# Fitting a minibinder to ribosomal silencing factor RsfS

How can one small protein cover exposed aromatic rings while satisfying the polar groups around them? That is the problem posed by this site on ribosomal silencing factor RsfS from Membranihabitans, where tryptophan and tyrosine side chains share a surface with aspartates, an asparagine-bearing loop and a pair of prolines.

Target sequence: MQAKLREKVEYQREELNNFIVDSLQDSKAKDIVKFDLRNLQTPPTDFFIICEADSVTHVKAIAEHVEKDLKVDFHLLPANTDGKNNATWIALDYFTTIVHVFLRETREFYNLEGLWRDAAITEYDNE

Starting binder: ERVTLLSVEVELVEDDDGNPQSELNIKYRDKDGDIEYATLYHDGEVDVENVFVLARLFAAEIDNQ

Predicted complex (target, then binder):
């Protein structure tokens, strides 16, 4: 295995977040939103990236696509993942950024956007 | 030292208006190694798998403090 690229790759929050959004768009995730949490008093992380899909099969596929892209192209594995069995809400924890892939109705139920409403928000176009 | 999530239990309770509410009882080890407990509430009935996601967000918040 060629380790040279992995040793020289420097991760920046903006570069990582933009790559994640591109990967979500490629996998047809809907209504992608980024929350910048850094100005909150006790943020769980620096950023959330939140999106949705219409079926649990698609939620699983999106999460798998993001993990593969980050592993192959960023040499980055998640520190933790949750929610993969039922796939109504999958969280991929990349330390500075947590990616949330929701089934549409589950997104509304948990309303993370309301809980962290003071975050700076960026909305991305659907493909 | 990181906070370590040890367990999470969910109980369906009622809020003051009689609406269903989920009570998450979290046991964790703090950065000093002491066993601590926290209680979180969410409106409605939370799916047991989503309880783990909520507990992980809580643990991440503690690690940032």

The 65-residue binder meets the site mainly through one helix. All structures and binding effects here are computed, not measured. Substitutions always refer to the binder, and each variant is compared with the baseline, the best design so far.

1. Is A60L/E61Q worse at binding than the starting design? Prediction: no, it is better, and it becomes the baseline. Both helix positions keep touching target Pro44, while Gln61 adds target Thr42 and binder Leu57 reaches target Trp116. Broader packing may explain the gain, though neither substitution is tested alone.

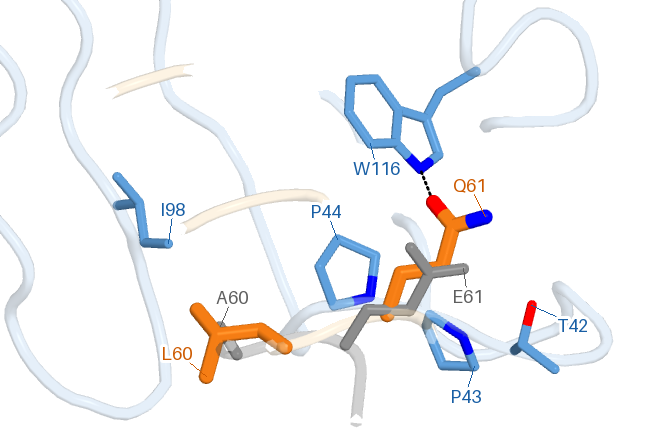
A60L and E61Q, with old side chains gray, new ones orange, and target Thr42, Pro43, Pro44, Ile98 and Trp116 blue. The close-ups each come from a single predicted structure, whose polar contacts are dashed; some don't hold up in repeat predictions, and the text doesn't count them.

2. Should we worry that E49K/L60I might wreck binding? Prediction: yes, binding worsens greatly. In the baseline helix, Glu49 hydrogen-bonds to target Asn85 and Asn86, and Leu60 rests against target Pro44. The variant cannot be placed reliably, so blaming the charge reversal is only an inference.

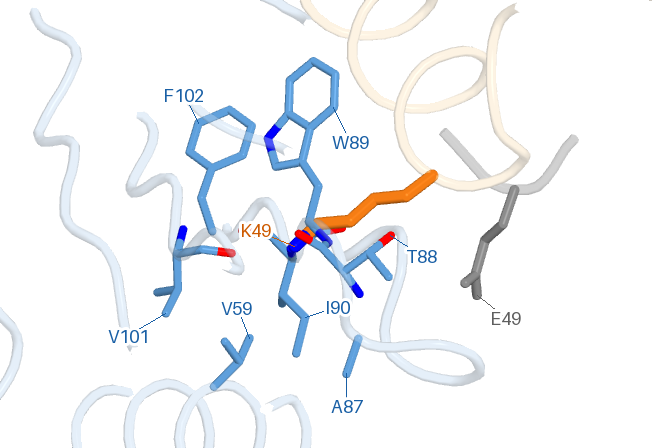
E49K overlaid on the earlier pose, with target Val59, Ala87, Thr88, Trp89, Ile90, Val101 and Phe102.

3. What should we expect from E45D/F52K? Prediction: probably much better binding, and both substitutions carry forward. Binder loop residue 45 only grazes target Phe109 either way, and helix residue 52 gives up a marginal contact with target Asp82. Binder Arg56 moves its salt bridge from target Asp82 to Asp93. These contacts do not readily explain so large a gain.

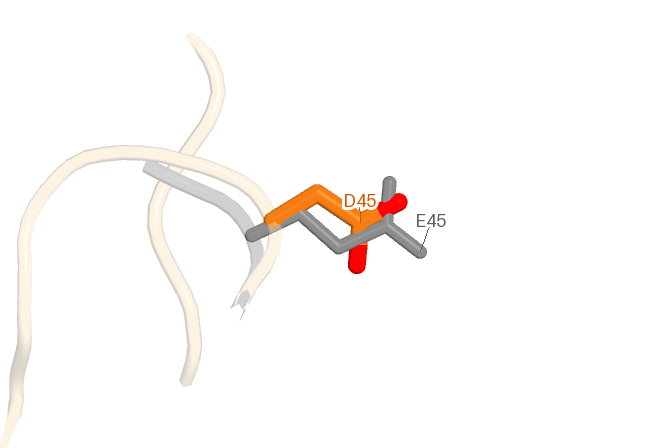
E45D on the binder, with no target residue near enough to draw.

4. Does H42Q/L60R weaken or strengthen binding? Prediction: it weakens it sharply. Binder strand residue 42 still touches target Tyr110. Arg60 keeps target Pro44, adds Ile98 and pairs with Asp93, while binder Arg56 returns to target Asp82. The arginines may compete for one carboxylate, so a new salt bridge need not be a net gain.

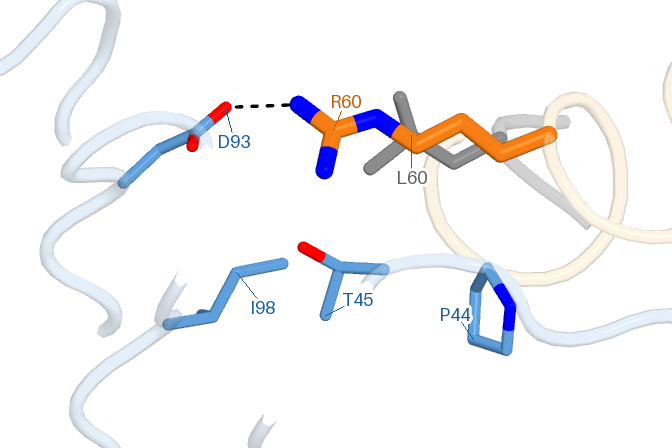
L60R with target Pro44, Thr45, Asp93 and Ile98.

5. Is D43P/N50D/I62L a poorer binder than the baseline? Prediction: yes, it is worse. Helix residue 50 stays against target Trp89 and Tyr110 but switches its hydrogen bond from Thr88 to Tyr110. Binder positions 43, in a strand, and 62, in the helix, make little or no contact before or after. The contacts identify no clear culprit.

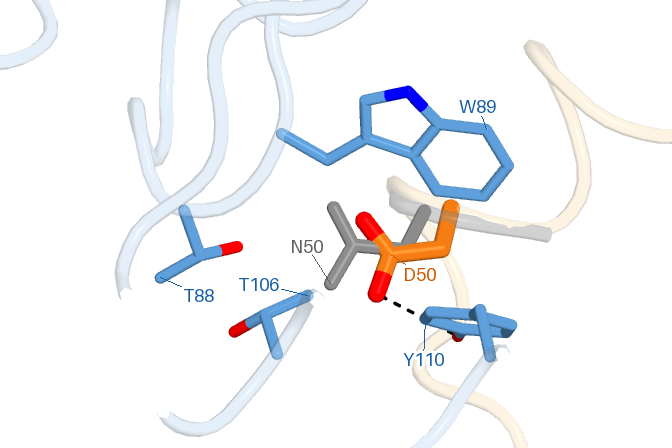
N50D with target Thr88, Trp89, Thr106 and Tyr110.

6. Is R2L/D43N cause for concern? Prediction: yes, binding declines. Binder loop residue Arg2 pairs with target Asp93 and both touches Phe95 and hydrogen-bonds to its backbone. Leucine offers only a contact with target Ala79. Binder residue 43 stays peripheral, so losing the arginine's interactions is the likelier cause.

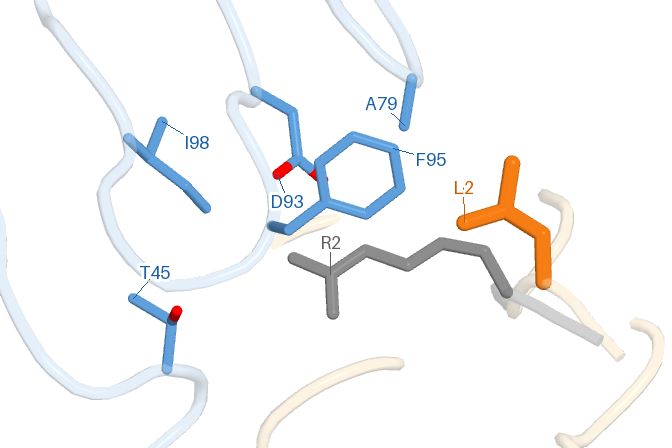
R2L with target Thr45, Ala79, Asp93, Phe95 and Ile98.

7. What is the likely outcome of D47K/R56T? Prediction: greatly diminished binding. In the baseline, the backbone of loop residue Asp47 hydrogen-bonds to target Tyr110, while helix residue Arg56 lies against target Asn80 and pairs with Asp93. No dependable structure emerges for the variant, but short, neutral threonine could not keep that salt bridge.

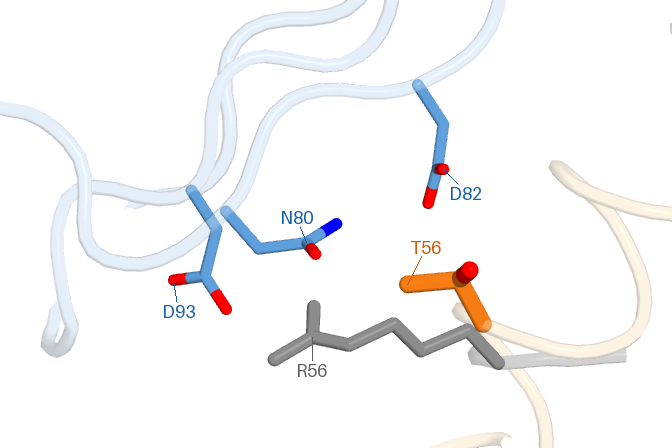
R56T overlaid on the earlier pose, with target Asn80, Asp82 and Asp93.

8. Does N50D/V51A/V53I loosen or tighten binding? Prediction: it tightens it, giving a new baseline. In the helix, Ile53 keeps target Asp82 and Trp89 and, with its extra carbon, reaches Ala91. Asp50 hydrogen-bonds to target Tyr110 instead of Thr88, and Ala51 has no lasting contact. Binder Asp47, Glu49 and Arg56 gain polar bonds to target Asn86, Asn85 and Asp82 respectively, while binder Arg2 lets go. The helix may sit more snugly, but credit belongs to the set, especially as N50D also appears in variant 5.

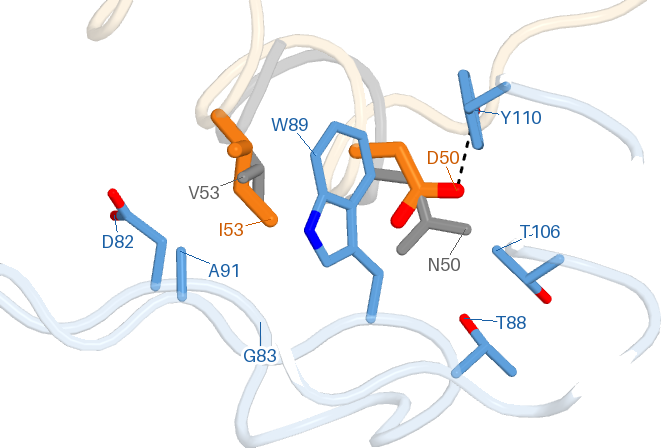
N50D and V53I with target Asp82, Gly83, Thr88, Trp89, Ala91, Thr106 and Tyr110.

9. Does D47N/E49L/I53L bind less well than the baseline? Prediction: yes, far less well. Leu53 keeps isoleucine's partners, but Asn47 loses the hydrogen bond to target Asn86. Leu49 merely touches that residue, its nonpolar side chain unable to replace glutamate's bonds. Losing this polar network is the likely cost.

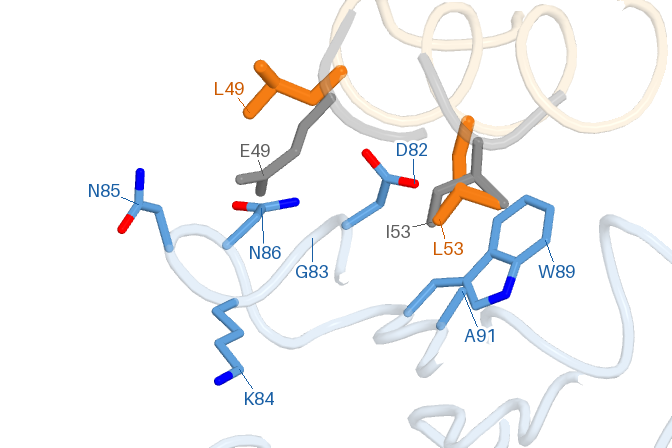
E49L and I53L with target Asp82, Gly83, Lys84, Asn85, Asn86, Trp89 and Ala91.

10. Should we fear for binding with E49K/R56K? Prediction: yes, it drops steeply. Lys49 touches target Asn86 without glutamate's hydrogen bonds, and Lys56 only brushes target Asn80, losing the salt bridge to Asp82. Here, keeping a positive charge is not enough to preserve arginine's contacts.

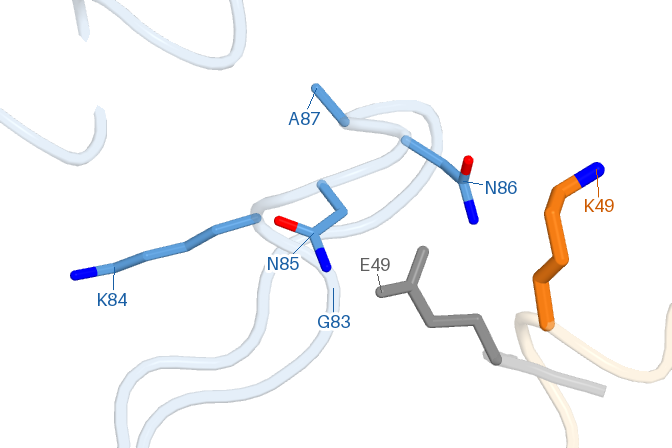
E49K with target Gly83, Lys84, Asn85, Asn86 and Ala87.

11. How is E49S/N64G expected to fare? Prediction: binding probably diminishes. Serine seems too short to bond with target Asn85 and Asn86. At the helix's other end, glycine removes the amide that hydrogen-bonds to the backbone of target Pro43 and Pro44. Either loss could matter.

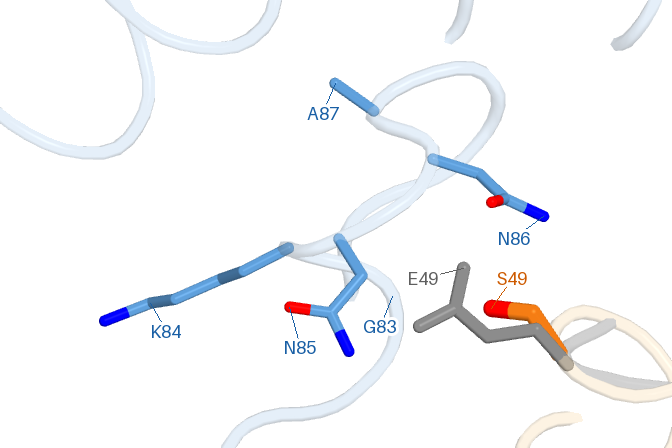
E49S with target Gly83, Lys84, Asn85, Asn86 and Ala87.

12. Is binding weaker or stronger with I53A/R56E? Prediction: much weaker. There is no trustworthy bound structure to inspect. Plausibly, alanine leaves a gap over target Trp89 and Ala91, while glutamate repels target Asp82, the partner that arginine attracts.

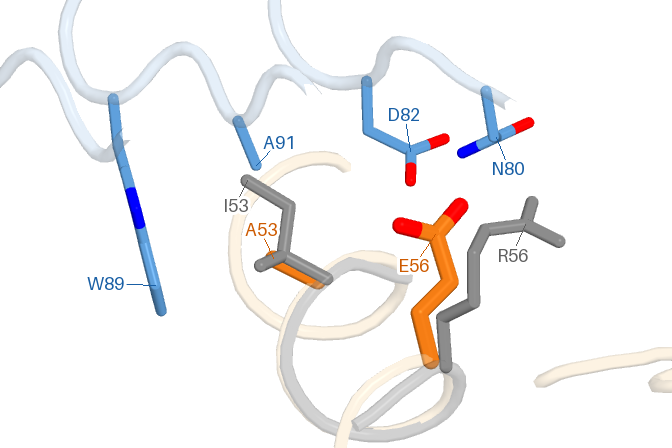
I53A and R56E overlaid on the earlier pose, with target Asn80, Asp82, Trp89 and Ala91.

13. Is D45E/E49N worse than the baseline? Prediction: yes, it is worse. Binder residue 45 still only skims target Phe109. Asn49 touches target Asn86 but loses the hydrogen bonds to that loop, suggesting that a shorter, neutral side chain is a poor substitute even when polar.

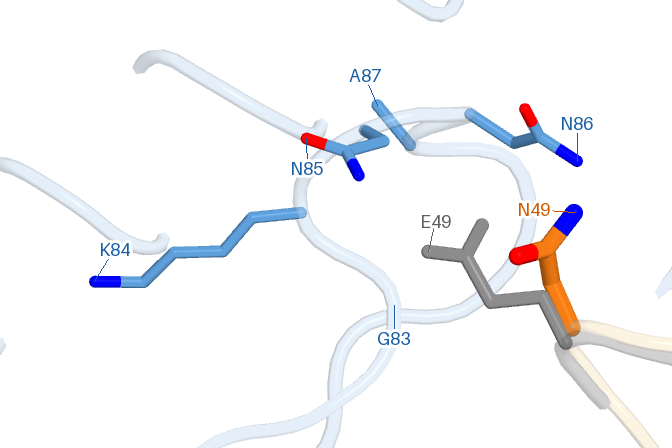
E49N with target Gly83, Lys84, Asn85, Asn86 and Ala87.

14. Might I53K/L54Y damage binding? Prediction: yes, severely. Both helix positions keep their partners. Lys53 adds target Gly83 and a hydrogen bond to the Trp89 backbone, and Tyr54 adds target Leu115. However, binder Glu49, Arg56 and Asn64 all lose polar interactions. Burying a charge or adding bulk may unsettle the helix.

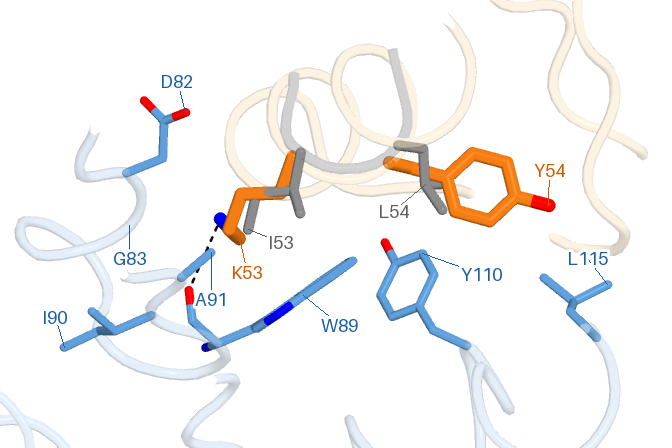
I53K and L54Y with target Asp82, Gly83, Trp89, Ile90, Ala91, Tyr110 and Leu115.

15. What is the expected effect of E36R/H42R/A59I? Prediction: probably unchanged binding, so the baseline stays. Binder positions 36, in a strand, and 59, in the helix, make no sustained contact. Arg42 trades histidine's packing against target Phe109 and Tyr110 for a faint touch on Leu115, suggesting that this packing is dispensable.

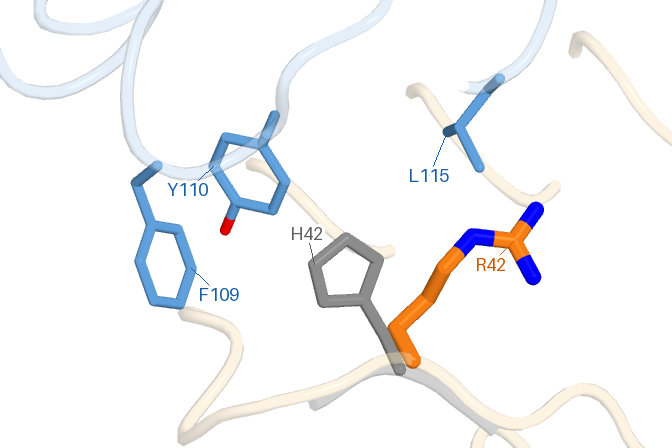
H42R with target Phe109, Tyr110 and Leu115.

16. Does E11R/D43P/A59I weaken or strengthen binding? Prediction: neither, it holds about steady, and the baseline is kept. Binder strand residue 11 and helix residue 59 stay out of the interface, and Pro43, like aspartate, scarcely meets target Phe109. This tolerance makes proline a less obvious culprit in variant 5.

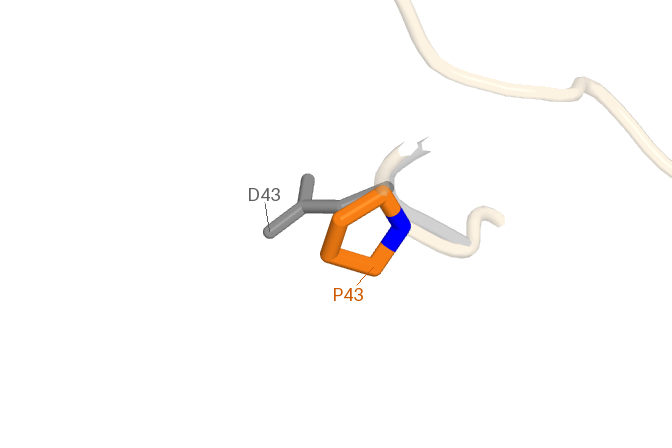
D43P on the binder, with no target residue near enough to draw.

17. Does E49Q/R56Q/L60F fall short of the baseline? Prediction: yes, it binds less well. Phe60 keeps target Pro44 and adds Ile98, but Gln49 loses the bonds to target Asn85 and Asn86, and Gln56 leaves target Asn80 and Asp82. Glutamine matches glutamate's length, so the carboxylate itself may matter at position 49.

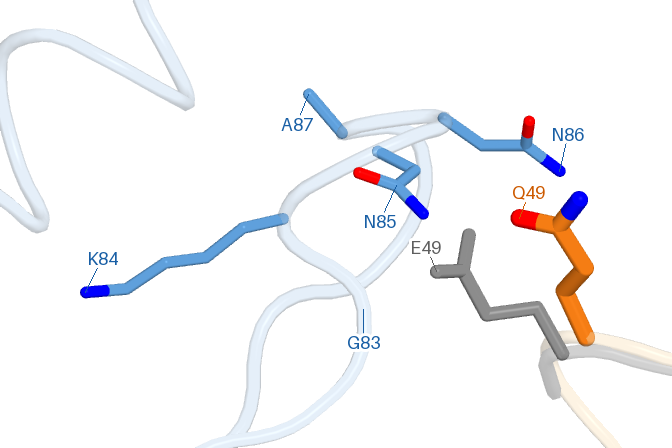
E49Q with target Gly83, Lys84, Asn85, Asn86 and Ala87.

18. Should I53F/L57Y worry us? Prediction: yes, binding becomes far worse. In the baseline helix, Ile53 covers target Asp82, Trp89 and Ala91, and Leu57 meets target Phe48. The aromatic rings may be too bulky here, though the variant's placement is too uncertain to confirm crowding.

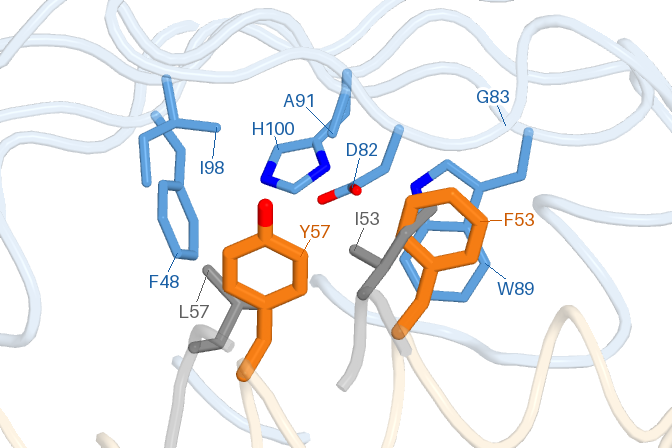
I53F and L57Y overlaid on the earlier pose, with target Phe48, Asp82, Gly83, Trp89, Ala91, Ile98 and His100.

The best design overall is variant 8, which carries E45D/N50D/V51A/F52K/V53I/A60L/E61Q. It is predicted to bind far better than the starting design, and its interface is modelled with confidence.

Final binder: ERVTLLSVEVELVEDDDGNPQSELNIKYRDKDGDIEYATLYHDGDVDVEDAKILARLFALQIDNQ

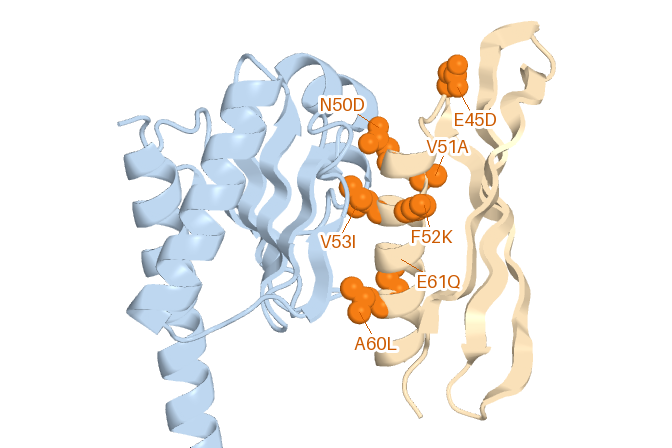
The final complex, with the target pale blue, the binder pale orange and side chains that differ from the start as orange spheres.

For this target, the predictions favor a helix with an aliphatic middle and polar anchors at both ends. Binder Ile53, Leu54 and Leu57 together cover target Trp89, Ala91, Tyr110 and Phe48, while binder Leu60 rests on target Pro44. At one end, binder Glu49, supported by Asp47, bonds to the target's asparagine loop, and binder Asp50 bonds to target Tyr110. At the other, the amides of binder Gln61 and Asn64 engage the target backbone from Thr42 to Pro44. Between them, binder Arg56 pairs with a target aspartate.

Every variant that replaces Glu49 or Arg56 is predicted to bind worse, even with a similar side chain. The predictions also disfavor variants with alanine, lysine or phenylalanine at binder position 53, tyrosine at 54 or 57, or arginine at 60. Because these substitutions all come in combinations, their individual effects remain inferences. The safest reading is to keep the glutamate and arginine, use medium-sized aliphatic side chains in the middle, and avoid extra contacts that cost the polar anchors.